# Reshaping a nanobody against an archaeal acylphosphatase-like protein

The nanobody covers a surface formed by two helices, an adjoining loop and a strand, where hydrophobic side chains lie among charged ones. This surface belongs to the target, an acylphosphatase-like domain-containing protein from Archaea.

Target sequence: MRKAVKIQITGPIQPLFFKRFIKDKADKLNIRGFIREIPTATTDKKIEIFIEGDEPDVNAMAEICKIGPSQSNMRKIEEKTETFQNFRDFKILNN

Starting nanobody: DVQLVESGGGLVQPGGSLRLSCAASGFTSSIELEGWFRQAPGKEREFIGAIFPSRGFAFYAVSVKGRFTISRDNSKNTLYLQMNSLRPEDTAVYYCAARLRVSTRGIVKWDYWGQGTLVTVSS

Structure prediction before any mutation:
Amino acid sequence: MRKAVKIQITGPIQPLFFKRFIKDKADKLNIRGFIREIPTATTDKKIEIFIEGDEPDVNAMAEICKIGPSQSNMRKIEEKTETFQNFRDFKILNN
Amino acid sequence: DVQLVESGGGLVQPGGSLRLSCAASGFTSSIELEGWFRQAPGKEREFIGAIFPSRGFAFYAVSVKGRFTISRDNSKNTLYLQMNSLRPEDTAVYYCAARLRVSTRGIVKWDYWGQGTLVTVSS
């Protein structure tokens, strides 16, 4: 079964390491989508992650995203089921 | 009941290697995610890495990348942590943890924890 999920994480995250970690794991699990940093007015960082693929792989990838490279304190995690977009790969987006 | 028991801790010199084991017993459900953590005196518990037993896929914290390897023997229900190139900073009580279901939204919650095994890296 196909699944798509958007995850938004807010907290004292180191964005460069976090994005690289997530990209590496998405590629290894054949997960498509993107990760990007969302501008904020606060000292916390906000990261948006969109993942899609086979449901077991997306479920595993979602757990990896919520753990991160060090299981940092994440102040807020939002997760929402989304419509499948048919991305061809997983990309780090620069906004 | 799921019970996790770590073993293999001890005293080792810097640069040395050690393999920890975590035996799981008393459960009737498959473990979906299994992980290693450590806690040094006066420090918060630190995530080391985890494995999805059914997939054999492991991932690691940046702090231990390239030095530690997680594996699992599913026939023995035993999780392993191979630690190489040990440093004094690796001194800690090491815990294994298990998560039975991966469908919960929000912050990752680990359902079961072991009692820990002490690793001392002494110069």
């Amino acid at each position: 079964m196909r699944k798509a999920v958007k995850i938004q994480i807010t907290g004292p995250i180191q964005p460069l390491f976090f994005k690289r970690f997530i990209k590496d794991k998405a590629d290894k699990l054949n997960i498509r989508g993107f990760i990007r940093e969302i501008p904020t007015a606060t000292t916390d960082k906000k990261i948006e992650i969109f993942i899609e693929g086979d449901e077991p792989d997306v479920n595993a990838m979602a757990e990896i995203c919520k753990i991160g490279p060090s299981q940092s304190n994440m102040r807020k995690i939002e997760e929402k089921t989304e419509t499948f977009q048919n991305f061809r790969d997983f990309k780090i987006l620069n906004n | 009941d799921v019970q996790l028991v770590e073993s293999g801790g001890g005293l080792v010199q810097p640069g040395g290697s050690l393999r920890l084991s975590c035996a799981a017993s008393g459960f009737t459900s498959s473990i979906e995610l299994e992980g290693w953590f450590r806690q040094a005196p006066g420090k918060e518990r630190e995530f080391i890495g985890a494995i999805f037993p059914s997939r054999g896929f492991a991932f690691y914290a940046v702090s231990v990348k390239g030095r530690f390897t997680i594996s699992r023997d599913n026939s023995k229900n035993t999780l392993y942590l191979q630690m190489n190139s040990l440093r004094p900073e690796d001194t800690a009580v090491y815990y294994c943890a298990a998560r039975l279901r991966v469908s919960t939204r929000g912050i990752v919650k680990w359902d079961y924890w072991g009692q820990g095994t002490l690793v001392t890296v002494s110069s």

Every structure and outcome here is computed, with nothing measured in a laboratory. Residues are numbered sequentially along each chain, not by an antibody scheme. Each trial makes one or more replacements in the working design, the best nanobody so far.

## Trial 1: Phe57→Trp

Does the Phe57→Trp variant bind less or more avidly than the starting design?

Prediction: Less avidly. In the binder's CDR2 loop, Phe57 rests against target Lys25, Lys28, Leu29 and Ile64. Tryptophan may be too bulky for this spot between the helices, but the variant yields no reliable pose to confirm that.

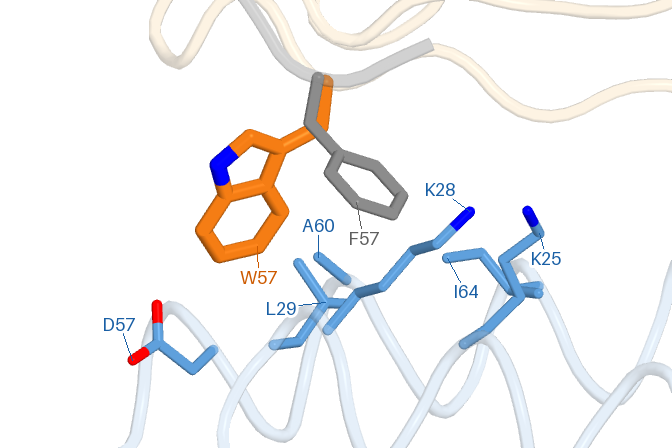
Phe57→Trp, with the old side chain gray, the new one orange, and target residues including Lys25, Lys28, Leu29 and Ile64 blue. Only one of the repeated predictions is pictured each time, with dashes for its possible hydrogen bonds; the text goes by what most predictions agree on, which may be fewer bonds.

## Trial 2: Phe59→Val and Trp110→Tyr

Would a variant with Phe59→Val and Trp110→Tyr bind less well than the working design?

Prediction: Yes, far less well. Phe59 in CDR2 lies against target Lys25, Ile64 and Ile67, while Trp110 in CDR3 only grazes target Ile67 and Gln71. Valine probably covers less of the hydrophobic patch, though the variant cannot be placed with confidence and either replacement could be responsible.

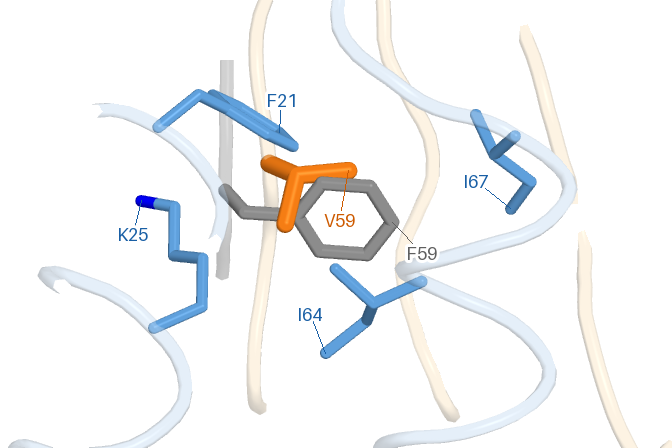
Phe59→Val beside target Phe21, Lys25, Ile64 and Ile67.

## Trial 3: Glu32→Phe and Arg105→Gly

Would ordering Glu32→Phe with Arg105→Gly give me a better binder?

Prediction: Yes, a far better binder. Glu32 in CDR1 has no lasting target contact, whereas Phe32 leans on target Glu63. In CDR3, Arg105 brushes target Lys66, Glu79 and Thr81, and glycine still brushes the first two. Elsewhere, binder Ser103 gains hydrogen bonds to Glu63 and binder Val102 meets target Asn59, while binder Thr104 loses its backbone hydrogen bond to Lys66.

Removing a negative charge near Glu63 may help, as may a more flexible CDR3, but their effects cannot be separated. Both replacements enter the working design.

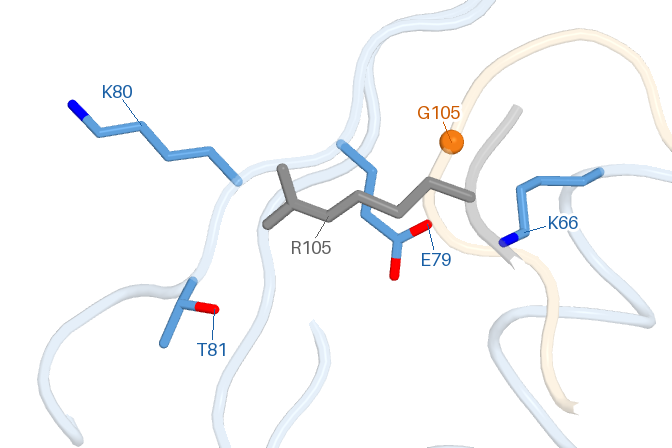
Arg105→Gly beside target Lys66, Glu79, Lys80 and Thr81.

## Trial 4: Trp110→Phe

Does Trp110→Phe represent an improvement in binding?

Prediction: No; binding is neither better nor worse. Trp110 now forms a hydrogen bond to target Gln71, whereas phenylalanine makes no steady contact. Binder Gly105 gains a backbone hydrogen bond to target Glu79, so the lost bond may be minor or offset. Trp110 stays.

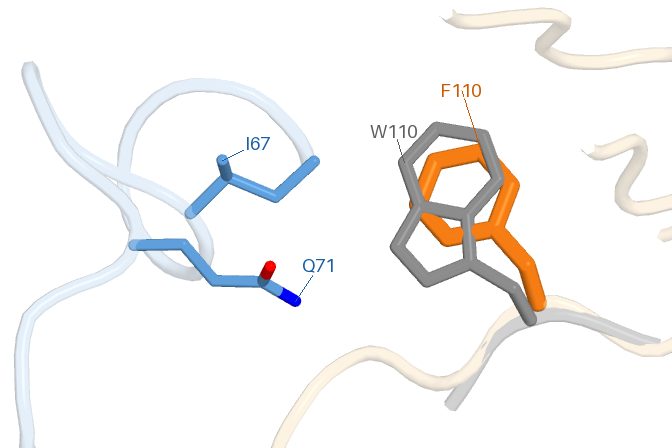
Trp110→Phe beside target Ile67 and Gln71.

## Trial 5: Phe52→Met

What does Phe52→Met do to the strength of the complex?

Prediction: Weakens it greatly. Phe52 in CDR2 covers Ala60, Glu63 and Ile64 on a target helix. Methionine keeps Ala60 and Ile64 but loses Glu63, suggesting that a flexible chain cannot stand in for the broad, flat ring.

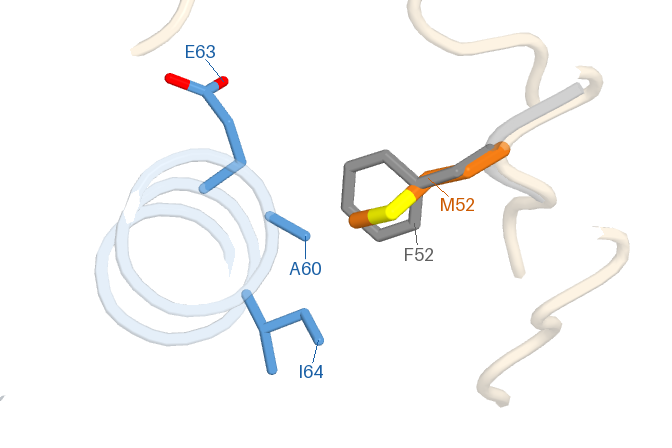
Phe52→Met beside target Ala60, Glu63 and Ile64.

## Trial 6: Phe52→Trp and Gly106→Met

With Phe52→Trp and Gly106→Met, does the nanobody bind less or more avidly?

Prediction: Far less avidly. Tryptophan may crowd the helix that Phe52 covers. Methionine may distort CDR3 where Gly106 forms a backbone-to-backbone hydrogen bond with target Ile77. With no dependable pose, neither explanation can be singled out.

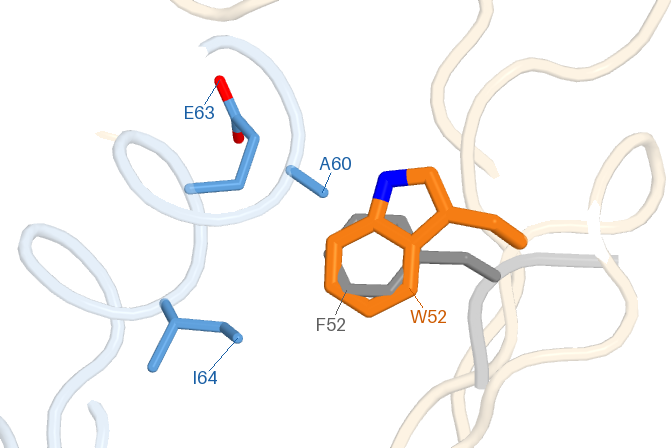
Phe52→Trp beside target Ala60, Glu63 and Ile64.

## Trial 7: Arg55→Lys

Would the Arg55→Lys variant bind less well than the working design?

Prediction: No, it would bind better. At this CDR2 position, both positively charged side chains touch target Asp57 and form a salt bridge with it. Binder framework residue Phe47 loses contact with target Ser70. These contacts do not explain the gain. Lys55 is carried forward.

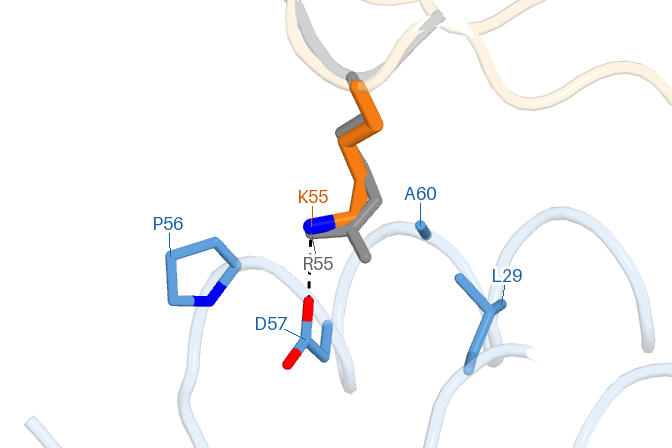
Arg55→Lys beside target Leu29, Pro56, Asp57 and Ala60.

## Trial 8: Phe32→Leu

Would ordering Phe32→Leu give me a better binder than I have now?

Prediction: No, a far worse binder. Phe32 lies across target Asn59 and Glu63, while leucine holds no steady contact. Hydrophobicity alone seems insufficient without the ring's reach and shape.

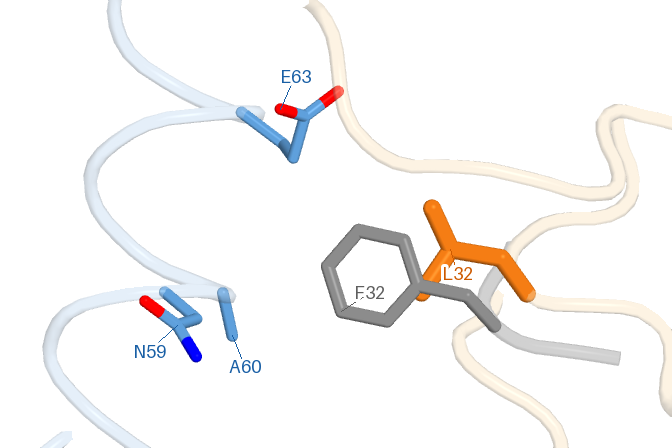
Phe32→Leu beside target Asn59, Ala60 and Glu63.

## Trial 9: Phe59→Ile

Is Phe59→Ile an improvement in binding?

Prediction: No, a regression. Isoleucine keeps the contacts with target Ile64 and Ile67 and adds target Lys25, while binder Val108 reaches target Glu63. The contacts alone do not account for the decline, though a branched side chain may fit less snugly than a ring.

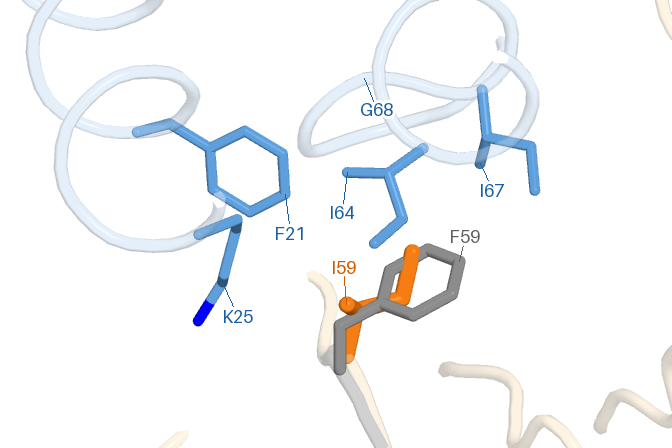
Phe59→Ile beside target Phe21, Lys25, Ile64 and Ile67.

## Trial 10: Phe57→Leu

How does Phe57→Leu affect the strength of the complex?

Prediction: Weakens it. Leucine retains target Leu29 but lets go of Lys25, Lys28 and Ile64. It appears too small to span both helices and reach the hydrocarbon stems of the lysines.

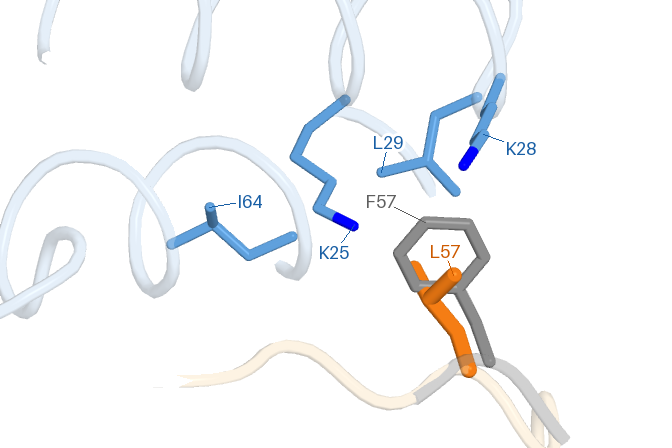
Phe57→Leu beside target Lys25, Lys28, Leu29 and Ile64.

## Trial 11: Phe52→Val

Does the Phe52→Val variant bind less or more avidly than the working design?

Prediction: Far less avidly. Valine reaches only target Ala60, giving up Glu63 and Ile64. As with methionine, poorer coverage of the helix is the likely cause.

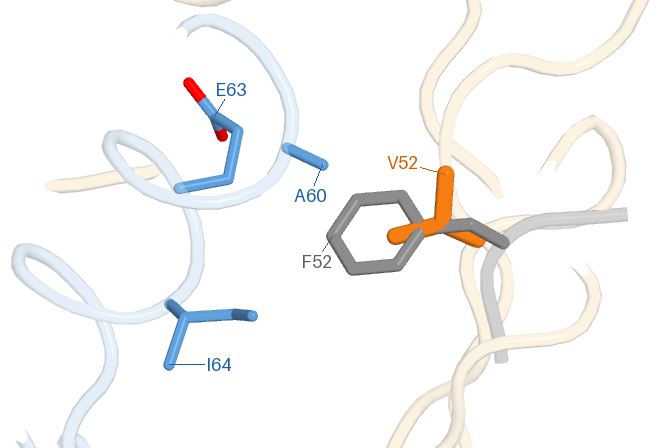
Phe52→Val beside target Ala60, Glu63 and Ile64.

## Trial 12: Val102→Pro

Would the Val102→Pro variant bind the target less well?

Prediction: No, it would bind better. Valine and proline both sit against target Asn59, so the contacts offer no explanation. Proline restricts the backbone and may hold CDR3 in a suitable shape. Pro102 joins the working design.

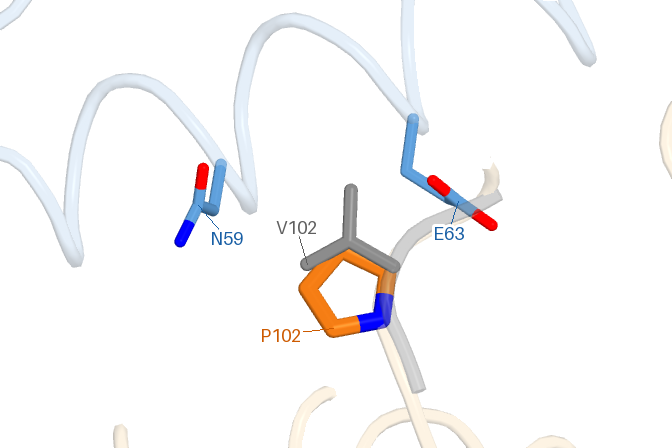
Val102→Pro beside target Asn59 and Glu63.

## Trial 13: Phe32→Tyr

Would I get a better binder by ordering Phe32→Tyr?

Prediction: No, a worse binder. Tyrosine stays against target Glu63 and forms a hydrogen bond to the backbone of target Ala60, but leaves Asn59. The binder also loses the salt bridge from Arg99 to target Glu63, and backbone hydrogen bonds from Ser103 to target Lys66 and from Gly105 to target Glu79. Accommodating the hydroxyl seems to unsettle CDR3.

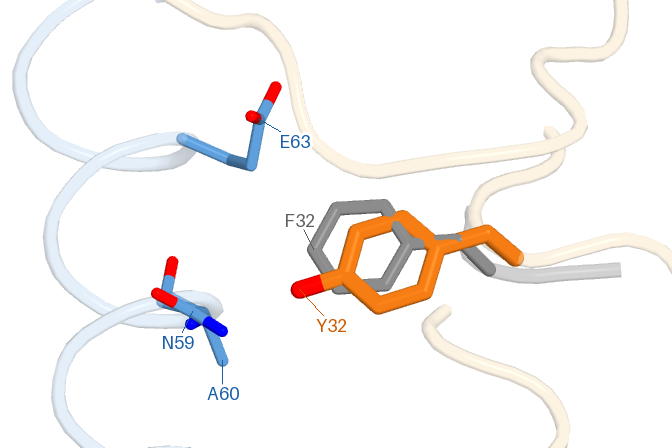
Phe32→Tyr beside target Asn59, Ala60 and Glu63.

## Trial 14: Phe32→Met and Leu33→Asn

Do Phe32→Met and Leu33→Asn together improve binding?

Prediction: No, a large regression. The pair removes the ring that covers target Asn59 and Glu63, along with a CDR1 leucine that skims target Glu63 and Ile67. Either loss could matter, and the modelled arrangement is too uncertain to show new contacts.

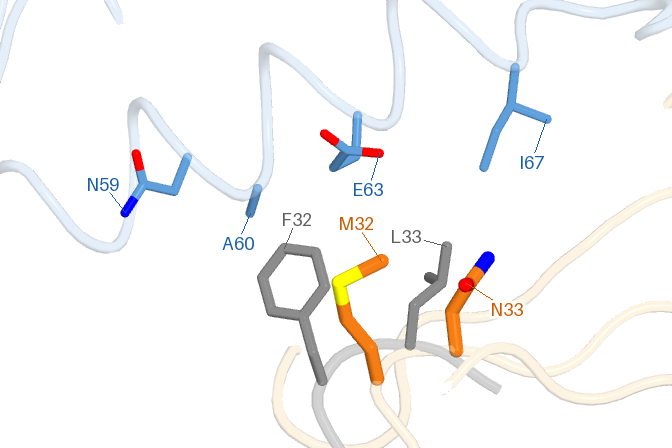
Phe32→Met and Leu33→Asn beside target Asn59, Ala60, Glu63 and Ile67.

## Trial 15: Phe32→Tyr and Ser103→Lys

What do Phe32→Tyr and Ser103→Lys do to the strength of the complex?

Prediction: Weaken it greatly. Tyr32 again keeps target Glu63 and loses Asn59. Ser103 in CDR3 forms side-chain and backbone hydrogen bonds with target Glu63 and Lys66, whereas lysine merely grazes the like-charged Lys66. Other contacts shift too: binder Val62 loses its backbone bond to target Pro69, while binder Phe37 meets target Gln71. The decline exceeds that of Phe32→Tyr alone, suggesting that replacing the serine has its own cost.

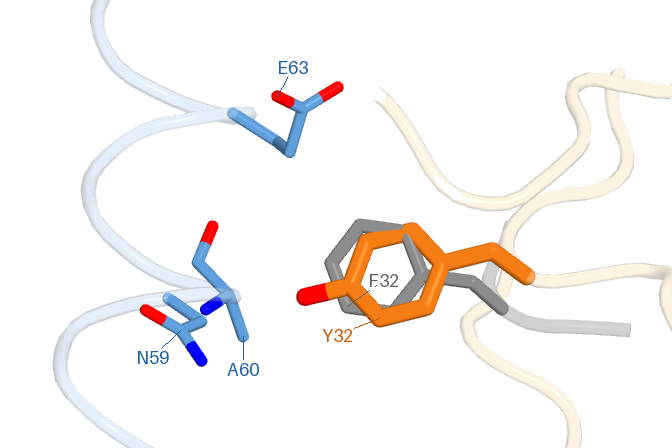
Phe32→Tyr with target Asn59, Ala60 and Glu63 nearby.

## Trial 16: Lys55→Ile

Does the Lys55→Ile variant bind less or more avidly than the working design?

Prediction: About equally avidly. Lys55 rests on target Pro56, Asp57 and Ala60, with a salt bridge to Asp57. Isoleucine only brushes these residues and target Leu29, so the salt bridge appears dispensable. Lys55 stays.

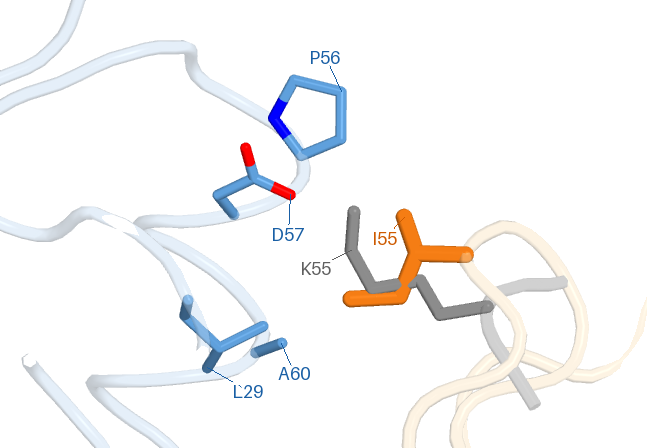
Lys55→Ile beside target Leu29, Pro56, Asp57 and Ala60.

## Which design ranks highest?

The best design carries Glu32→Phe, Arg55→Lys, Val102→Pro and Arg105→Gly. It is predicted to bind far better than the start, and its interface is modelled with confidence.

Final nanobody: DVQLVESGGGLVQPGGSLRLSCAASGFTSSIFLEGWFRQAPGKEREFIGAIFPSKGFAFYAVSVKGRFTISRDNSKNTLYLQMNSLRPEDTAVYYCAARLRPSTGGIVKWDYWGQGTLVTVSS

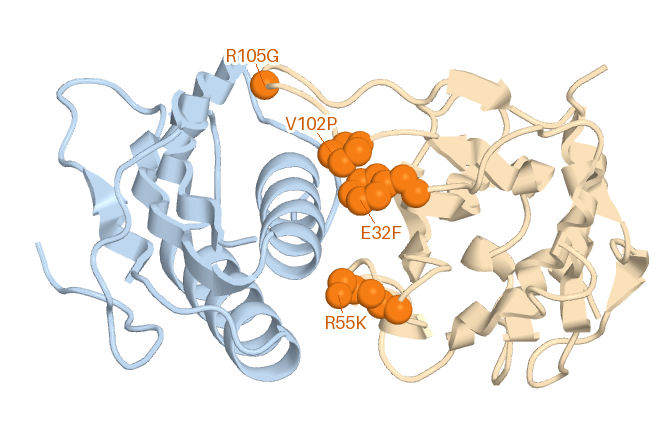
The whole final complex, with the target pale blue, the binder pale orange and side chains that differ from the start as orange spheres.

## What does this target want from a binder?

The predictions favor phenylalanines laid across the target's helices. Binder Phe32 covers target Asn59 and Glu63, and binder Phe52 covers target Ala60, Glu63 and Ile64. Binder Phe57 and Phe59 span the helices around target Lys25 and Ile64.

In CDR3, they favor proline at 102 and a small hydrogen-bonding serine at 103. Glycine at 105 belongs to the best design but is never tested alone. Other binder positions are more tolerant: lysine outranks arginine at 55, with isoleucine about level with lysine, and 110 accepts tryptophan or phenylalanine.

The main thing to avoid is replacing those four phenylalanines, since every aliphatic or larger aromatic substitute tried lowers predicted binding, alone or in a pair. The predictions also disfavor lysine at 103, and a new hydrogen bond at 32 that comes at the expense of CDR3's contacts.